# Antibody mutations against Ubiquitin-like protein 5

The target is Ubiquitin-like protein 5: MIEVVCNDRLGKKVRVKCNQEDTIGDLKKLIAAQTGTRWEKIVLKKWYTIFKNHVSLGDYEIHDGMNLELYYL

The starting antibody Fv, numbered sequentially along each chain: VH: QVQLVQSGAEVKKPGASVKVSCKASGYTPQMTINHWVRQAPGQGLEWMGRIIIYDGSTKYAPRLQDRVTMTRDTSTSTVYMELSSLRSEDTAVYYCARLDIELPKLYWGQGTTVTVSS VL: DVVMTQSPLSLPVTLGQPASISCKSSQSLDQSKGNFYLHWFQQRPGQSPRRLIYKVSNRDSGVPDRFSGSGSGTDFTLKISRVEAEDVGVYYCMQRLQGLGTFGQGTRLEIK

Here is the predicted structure of the unmutated complex.
Amino acid sequence: MIEVVCNDRLGKKVRVKCNQEDTIGDLKKLIAAQTGTRWEKIVLKKWYTIFKNHVSLGDYEIHDGMNLELYYL
Amino acid sequence: QVQLVQSGAEVKKPGASVKVSCKASGYTPQMTINHWVRQAPGQGLEWMGRIIIYDGSTKYAPRLQDRVTMTRDTSTSTVYMELSSLRSEDTAVYYCARLDIELPKLYWGQGTTVTVSS
Amino acid sequence: DVVMTQSPLSLPVTLGQPASISCKSSQSLDQSKGNFYLHWFQQRPGQSPRRLIYKVSNRDSGVPDRFSGSGSGTDFTLKISRVEAEDVGVYYCMQRLQGLGTFGQGTRLEIK
Repeated sequence: MIEVVCNDRLGKKVRVKCNQEDTIGDLKKLIAAQTGTRWEKIVLKKWYTIFKNHVSLGDYEIHDGMNLELYYL
Repeated sequence: QVQLVQSGAEVKKPGASVKVSCKASGYTPQMTINHWVRQAPGQGLEWMGRIIIYDGSTKYAPRLQDRVTMTRDTSTSTVYMELSSLRSEDTAVYYCARLDIELPKLYWGQGTTVTVSS
Repeated sequence: DVVMTQSPLSLPVTLGQPASISCKSSQSLDQSKGNFYLHWFQQRPGQSPRRLIYKVSNRDSGVPDRFSGSGSGTDFTLKISRVEAEDVGVYYCMQRLQGLGTFGQGTRLEIK
């Protein structure tokens, strides 16, 4: 169990508890549940990396307390 | 084509430190994780640790944790591994490896020979 | 500490014949949902290592389909369906449980 912090362009933080084995798509669904948005409209990125839905958090080495950038399509 | 080019061979005395660099050329935005692996002469591979490029977050092998430091310079796409308090058993070829998760493929540097001798 | 034990340590094989390499971990590598962070590497003579298989059974880009991996829990296998001359080298398994890496001791594959 880790917690990630998703920051949108307006500075709003969405804190999500998740597991290393969850996919980015799973994480987007958790964010969508907390924000009332559609998970398909969510883009997560860090630096130059746009995270792909089918890849696990563990494969990207996303760690506890990591900040992700949150964008909406 | 992605290439990882490491700094040249080094000869050090026991107790010294060594800092090996690894520079990526070519397109690398998805290659955010850099590993270091060493191989003593005639021996197998030993994972030393990894650094995440975008925030500098590190994880080190417990055997080396007190002596190894990994850093990065994002402006030059370069990562560094520094090993202090060198001993003769640190004589090895040191490899950097950087993961392209989208292909996927793990890219490797050419290796850097570090010799520790009195 | 997770210990990875490979067998055999030396594997002479006739060209065109299958080869099988075993890797056993000292503890289960199940991190969750049956996902195992167990990888296979090849090192040809005089070259840098090359990853072949990640997460038990997935081939890296450019790896021929004669290489396959299987296993779960503590027991994992790399298979080469038909050994070619270019397959000569040392093969390593590696675990990354909780983000810490440990290699097996290596299996030297030779053509007899």

Every structure and outcome here is a computed prediction, and none comes from a measurement.

## VH Pro104Gln

With VH Pro104Gln in CDR-H3, the mutant ranks higher than the starting design. The proline has no steady contact with the target, while the glutamine just grazes target Asp59.

Elsewhere, VH Tyr54 gains packing against target Phe51 and a hydrogen bond to the backbone of target Tyr60, while VH Pro29, VH Asp55 and VL Ser32 give up contacts. The benefit may therefore come from a broader adjustment of the fit. VH Gln104 is carried forward.

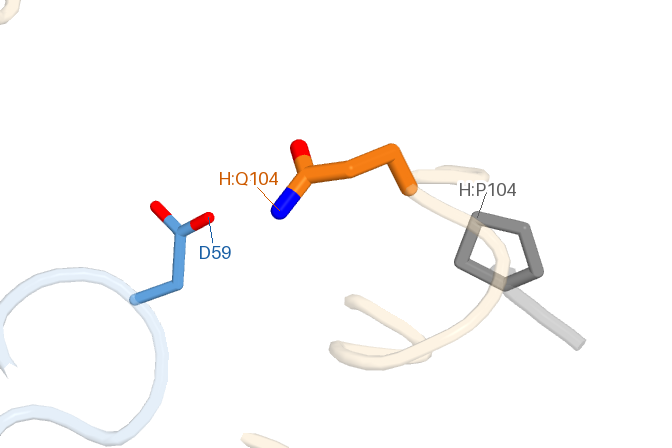
VH Pro104Gln beside target Asp59, with the old side chain in gray, the new one in orange and the target in blue. Dashes in these pictures mark polar contacts in a single prediction; some don't hold up in repeat predictions, and the text doesn't count them.

## VL Asn35Asp

Predicted affinity decreases sharply with VL Asn35Asp in CDR-L1. The asparagine rests against target Glu21, whereas the mutant cannot be placed on the target with confidence. Repulsion between the new carboxylate and that glutamate is a plausible cause. The asparagine stays.

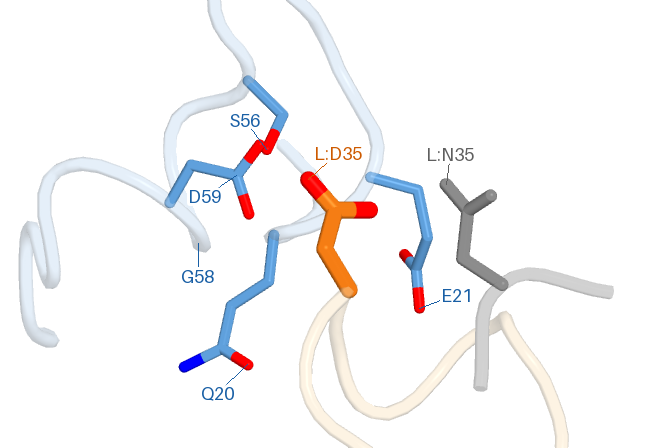
VL Asn35Asp laid onto the earlier design's pose, with target Gln20, Glu21, Ser56, Gly58 and Asp59.

## VH Leu99Phe + VH Ile101Pro

The CDR-H3 pair VH Leu99Phe + VH Ile101Pro ranks far higher than the best design so far. The phenylalanine packs against target Asp59, where the leucine had no lasting contact, and the proline takes over the isoleucine's place against target Asp59 and Tyr60.

VH Gln104 now hydrogen-bonds to target Asp59, VH Glu102 makes a backbone hydrogen bond to target His54, and VL Lys33 forms a salt bridge with target Asp22, although VH Tyr54 loses its recent gains. The aromatic ring may fill a gap while the proline stiffens the loop, but this mutant cannot separate their contributions. Both are kept.

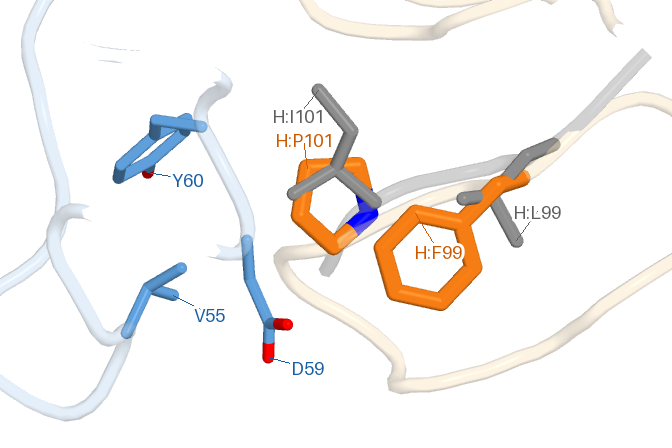
VH Leu99Phe + VH Ile101Pro with target Val55, Asp59 and Tyr60.

## VL Phe36Ser

VL Phe36Ser, in CDR-L1, leaves predicted affinity about the same. The small serine loses the ring's contact with target Glu21, and neighboring VL Asn35 settles against that residue instead, which may compensate. The mutation is not adopted.

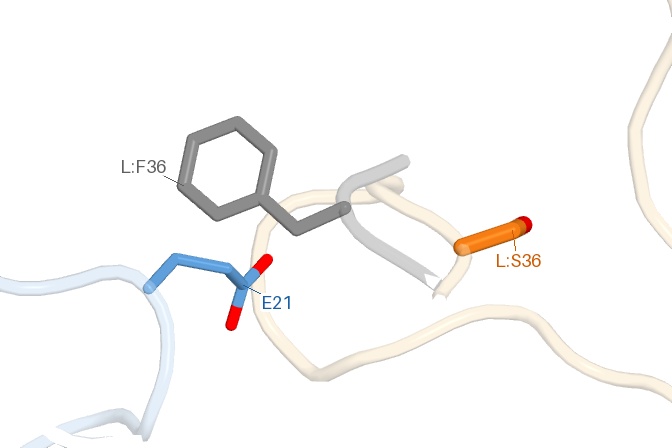
VL Phe36Ser near target Glu21.

## VH Ile33Leu + VH Phe99Leu

Combining VH Ile33Leu in CDR-H1 with VH Phe99Leu in CDR-H3 gives a mutant that ranks far lower. VH Leu33 lies against target Glu61 just as the isoleucine does, but VH Leu99 only brushes target Asp59. The lost aromatic packing is the more visible change, though the altered branching at VH 33 could also matter. Neither is kept.

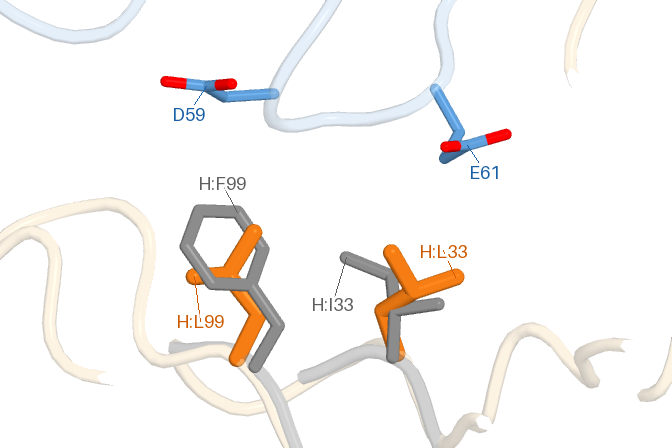
VH Ile33Leu + VH Phe99Leu with target Asp59 and Glu61.

## VH Ile33Arg

Predicted affinity decreases with VH Ile33Arg. The arginine preserves the packing against target Glu61 and adds both a salt bridge to it and a hydrogen bond to the backbone of target Asp59. Meanwhile, VL Lys33 loses a salt bridge with target Asp26. The new polar bonds may not repay the cost of taking a long, charged side chain out of water. The isoleucine remains.

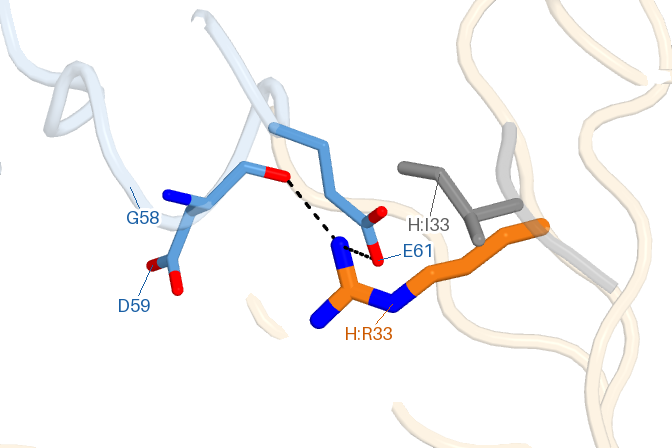
VH Ile33Arg alongside target Gly58, Asp59 and Glu61.

## VH Arg50Lys

The CDR-H2 mutant VH Arg50Lys ranks lower and is set aside. Both side chains pack against target Glu61 and form a salt bridge with it, so the contacts do not explain the difference. Arginine's flat guanidinium group may simply match a carboxylate better than lysine's single amine does.

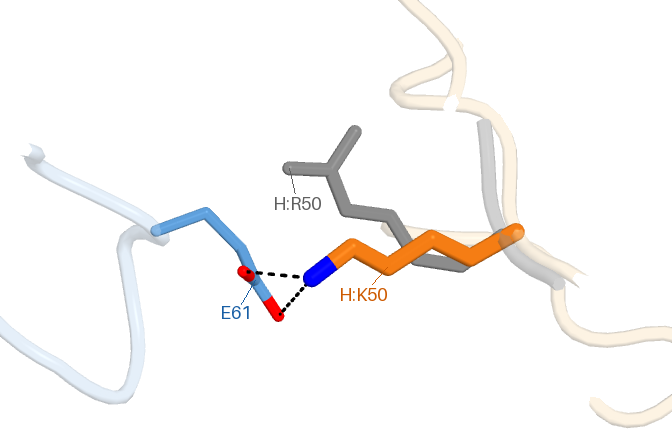
VH Arg50Lys next to target Glu61.

## VH Ile33His

VH Ile33His ranks lower than the best design so far. The histidine maintains contact with target Glu61 and adds a hydrogen bond to the backbone of target Asp59. As with arginine, extra polar bonding comes with a poorer result, suggesting that this CDR-H1 site prefers isoleucine's compact, nonpolar shape. The mutation is dropped.

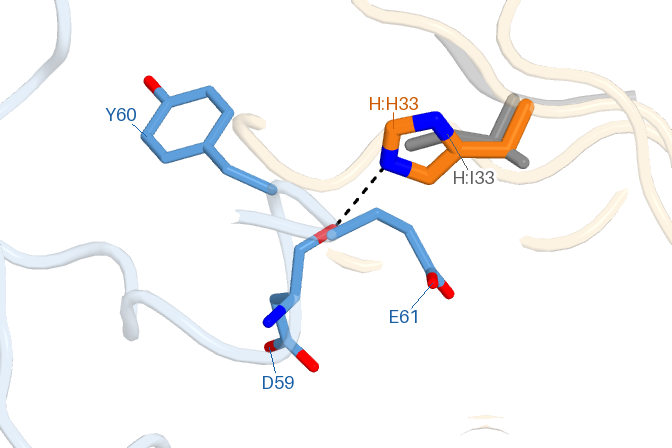
VH Ile33His with target Asp59, Tyr60 and Glu61.

## VH Arg50Ala + VH Phe99Pro

With VH Arg50Ala + VH Phe99Pro, in CDR-H2 and CDR-H3, predicted affinity decreases steeply. Neither new residue holds a target contact, so the arginine's salt bridge to target Glu61 and the ring's packing against target Asp59 both disappear.

VH Gln104, VL Ser32 and VL Lys33 also lose polar bonds, while VH Pro29 picks up target Tyr48 and Thr49, hinting at a shifted pose. The loss cannot be assigned to either mutation alone, and both are discarded.

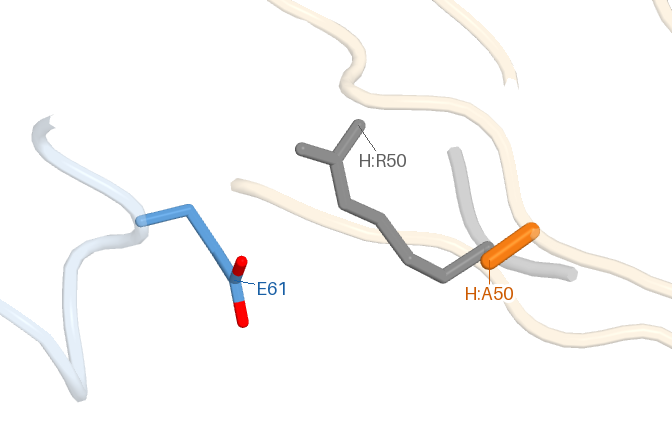
VH Arg50Ala beside target Glu61.

## VH Gln104Ile + VL Tyr37Trp

Pairing VH Gln104Ile in CDR-H3 with VL Tyr37Trp in CDR-L1 makes the design rank lower. The isoleucine gives up the glutamine's hydrogen bond to target Asp59. The tryptophan exchanges the tyrosine's hydrogen bond to target Gln20 for packing against target Gln20, Gly58 and Asp59. VH Asp55 and VL Asn35 gain packing too, but the added contact apparently does not make up for the lost bonds. Neither mutation goes forward.

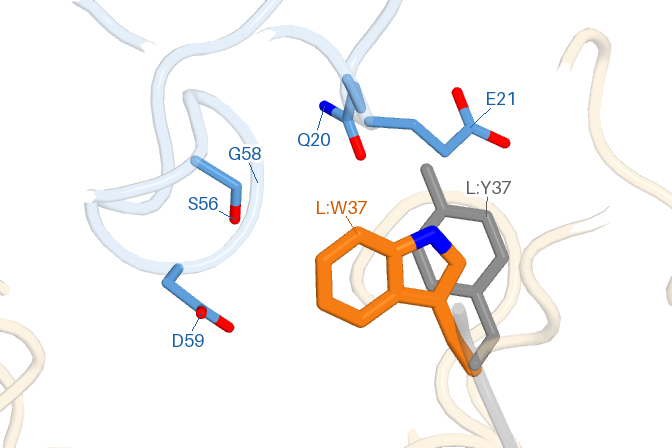
VL Tyr37Trp among target Gln20, Glu21, Ser56, Gly58 and Asp59.

## VH Phe99Trp + VH Pro101Asn

VH Phe99Trp + VH Pro101Asn ranks far lower. The existing CDR-H3 residues together cover target Asp59 and Tyr60, but the mutant has no reliable pose to compare. Tryptophan may be too bulky, or asparagine too flexible and polar, or both. The phenylalanine and proline stay.

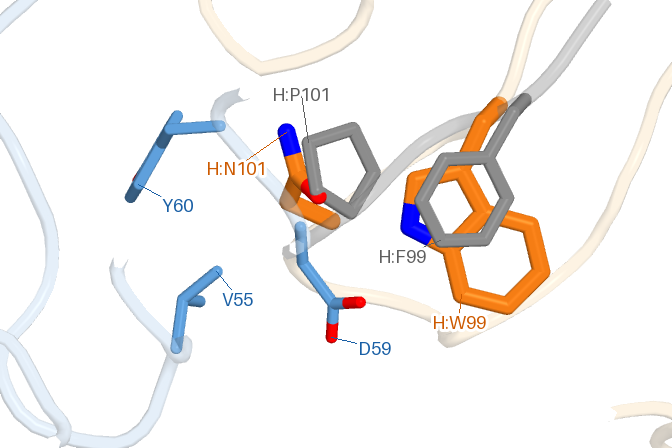
VH Phe99Trp + VH Pro101Asn with target Val55, Asp59 and Tyr60.

## VH Met31Ser

Predicted affinity increases with VH Met31Ser in CDR-H1. The methionine spreads across target Thr49, Phe51 and Tyr60, whereas the serine meets only Tyr60. VH Tyr54 regains its packing against target Phe51, so the shorter side chain may be making room for the two aromatic rings to meet. This mutant becomes the best design so far.

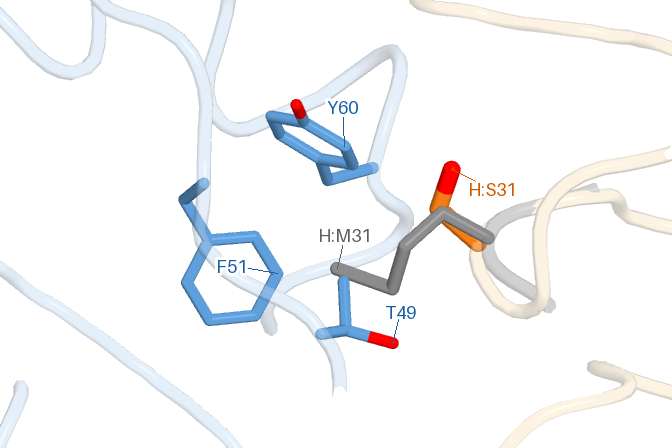
VH Met31Ser with target Thr49, Phe51 and Tyr60.

## VL Ser32Ala + VL Asn35Tyr

The ranking is essentially unchanged by VL Ser32Ala + VL Asn35Tyr in CDR-L1. The serine's hydrogen bonds with target Asn19 and Glu21 give way to glancing contacts, and VL Lys33 loses its salt bridge to target Asp26. The tyrosine leans on target Glu21, which the asparagine does not steadily reach in this background. Gains and losses may cancel, and the pair is not retained.

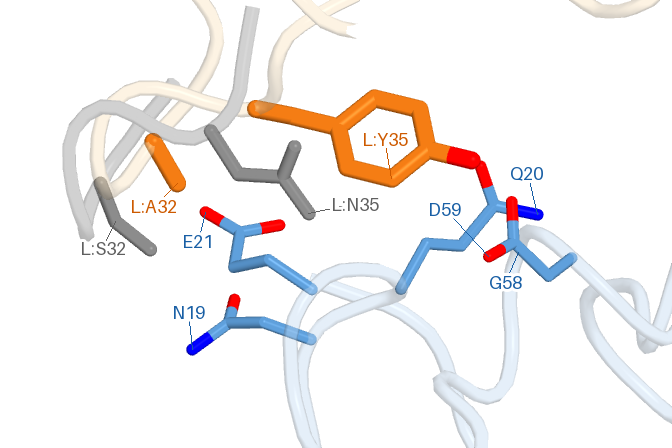
VL Ser32Ala + VL Asn35Tyr near target Asn19, Gln20, Glu21, Gly58 and Asp59.

## VH Pro101Lys

VH Pro101Lys brings a large decrease in predicted affinity. The proline sits against target Asp59 and Tyr60, while the lysine mutant finds no dependable placement. Despite the nearby negative charge, this CDR-H3 position seems to need a compact, nonpolar residue, perhaps to preserve the loop's shape. The proline is kept.

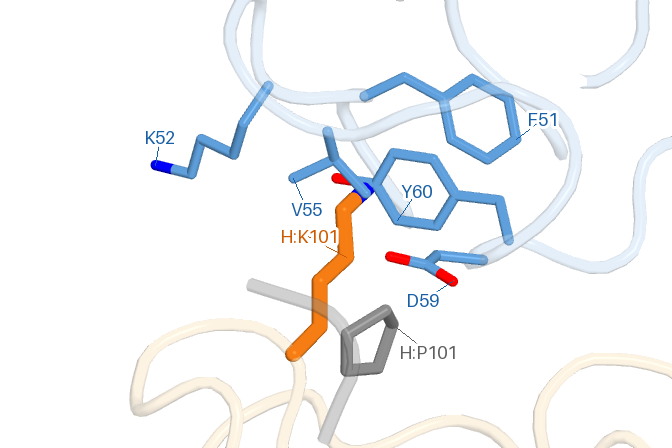
VH Pro101Lys laid onto the earlier design's pose, with target Phe51, Lys52, Val55, Asp59 and Tyr60.

## VH Gln104Leu

The mutant carrying VH Gln104Leu ranks lower. Leucine is close to glutamine in size, but its side chain cannot donate a hydrogen bond and merely skims target Asp59. With no second mutation involved, this points more directly to the value of the amide, which stays.

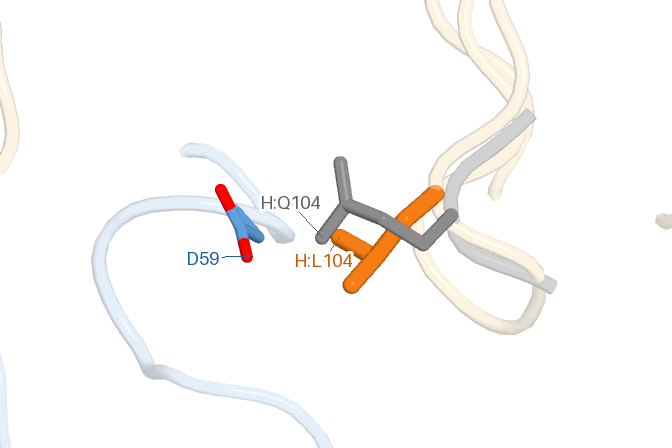
VH Gln104Leu beside target Asp59.

## VH Leu106Ile

Predicted affinity holds about level with VH Leu106Ile in CDR-H3. Neither isomer makes a steady contact with the target, which fits the lack of effect. The leucine remains.

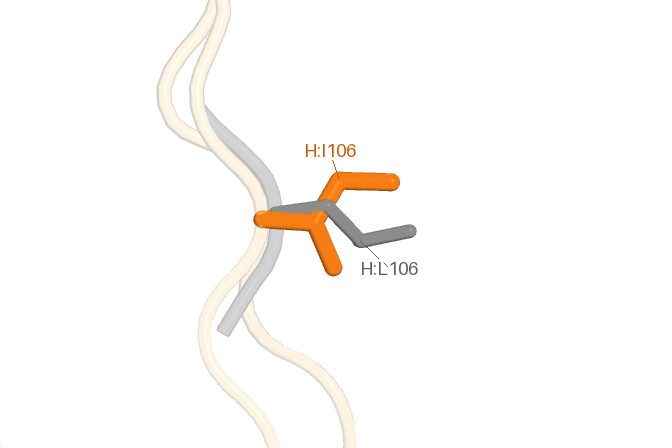
VH Leu106Ile, with no target residue close enough to be drawn.

## The resulting design

The best design overall carries VH Met31Ser + VH Leu99Phe + VH Ile101Pro + VH Pro104Gln. It ranks far higher than the start, and its interface is predicted with confidence.

Its sequence: VH: QVQLVQSGAEVKKPGASVKVSCKASGYTPQSTINHWVRQAPGQGLEWMGRIIIYDGSTKYAPRLQDRVTMTRDTSTSTVYMELSSLRSEDTAVYYCARFDPELQKLYWGQGTTVTVSS VL: DVVMTQSPLSLPVTLGQPASISCKSSQSLDQSKGNFYLHWFQQRPGQSPRRLIYKVSNRDSGVPDRFSGSGSGTDFTLKISRVEAEDVGVYYCMQRLQGLGTFGQGTRLEIK

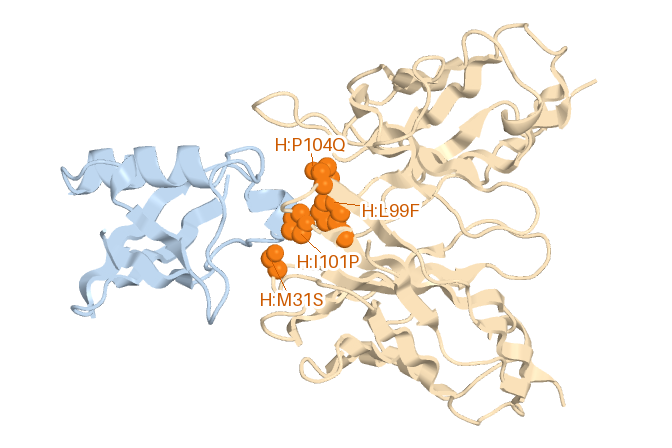
The whole final complex, with the target in pale blue, the binder in pale orange and the side chains that differ from the start as orange spheres.

## What this target wants from a binder

The modelled interface centers on target Asp59, Tyr60 and Glu61, where a helix runs into a loop. Around Asp59, the predictions favor VH Phe99 and VH Pro101 together for packing, a hydrogen-bonding glutamine at VH 104, and a salt bridge from VL Lys55. Target Glu61 pairs with VH Arg50 and VL Arg96, with nonpolar VH Ile33 and VH Ile52 alongside.

Target Tyr60 meets VH Pro101, VH Glu102 and VH Ser31, whose small size may let VH Tyr54 reach target Phe51. In CDR-L1, VL Lys33 complements target Asp22 and Asp26, and the uncharged substitutions tried at VL 32, 35 and 36 are tolerated.

The predictions disfavor aspartate at VL 35, leucine in place of the amide at VH 104, and lysine in place of VH Arg50. They also disfavor arginine or histidine at VH 33 and lysine at VH 101. Even on this acidic surface, they favor keeping the existing salt bridges and surrounding them with close-fitting side chains over adding positive charge at those positions.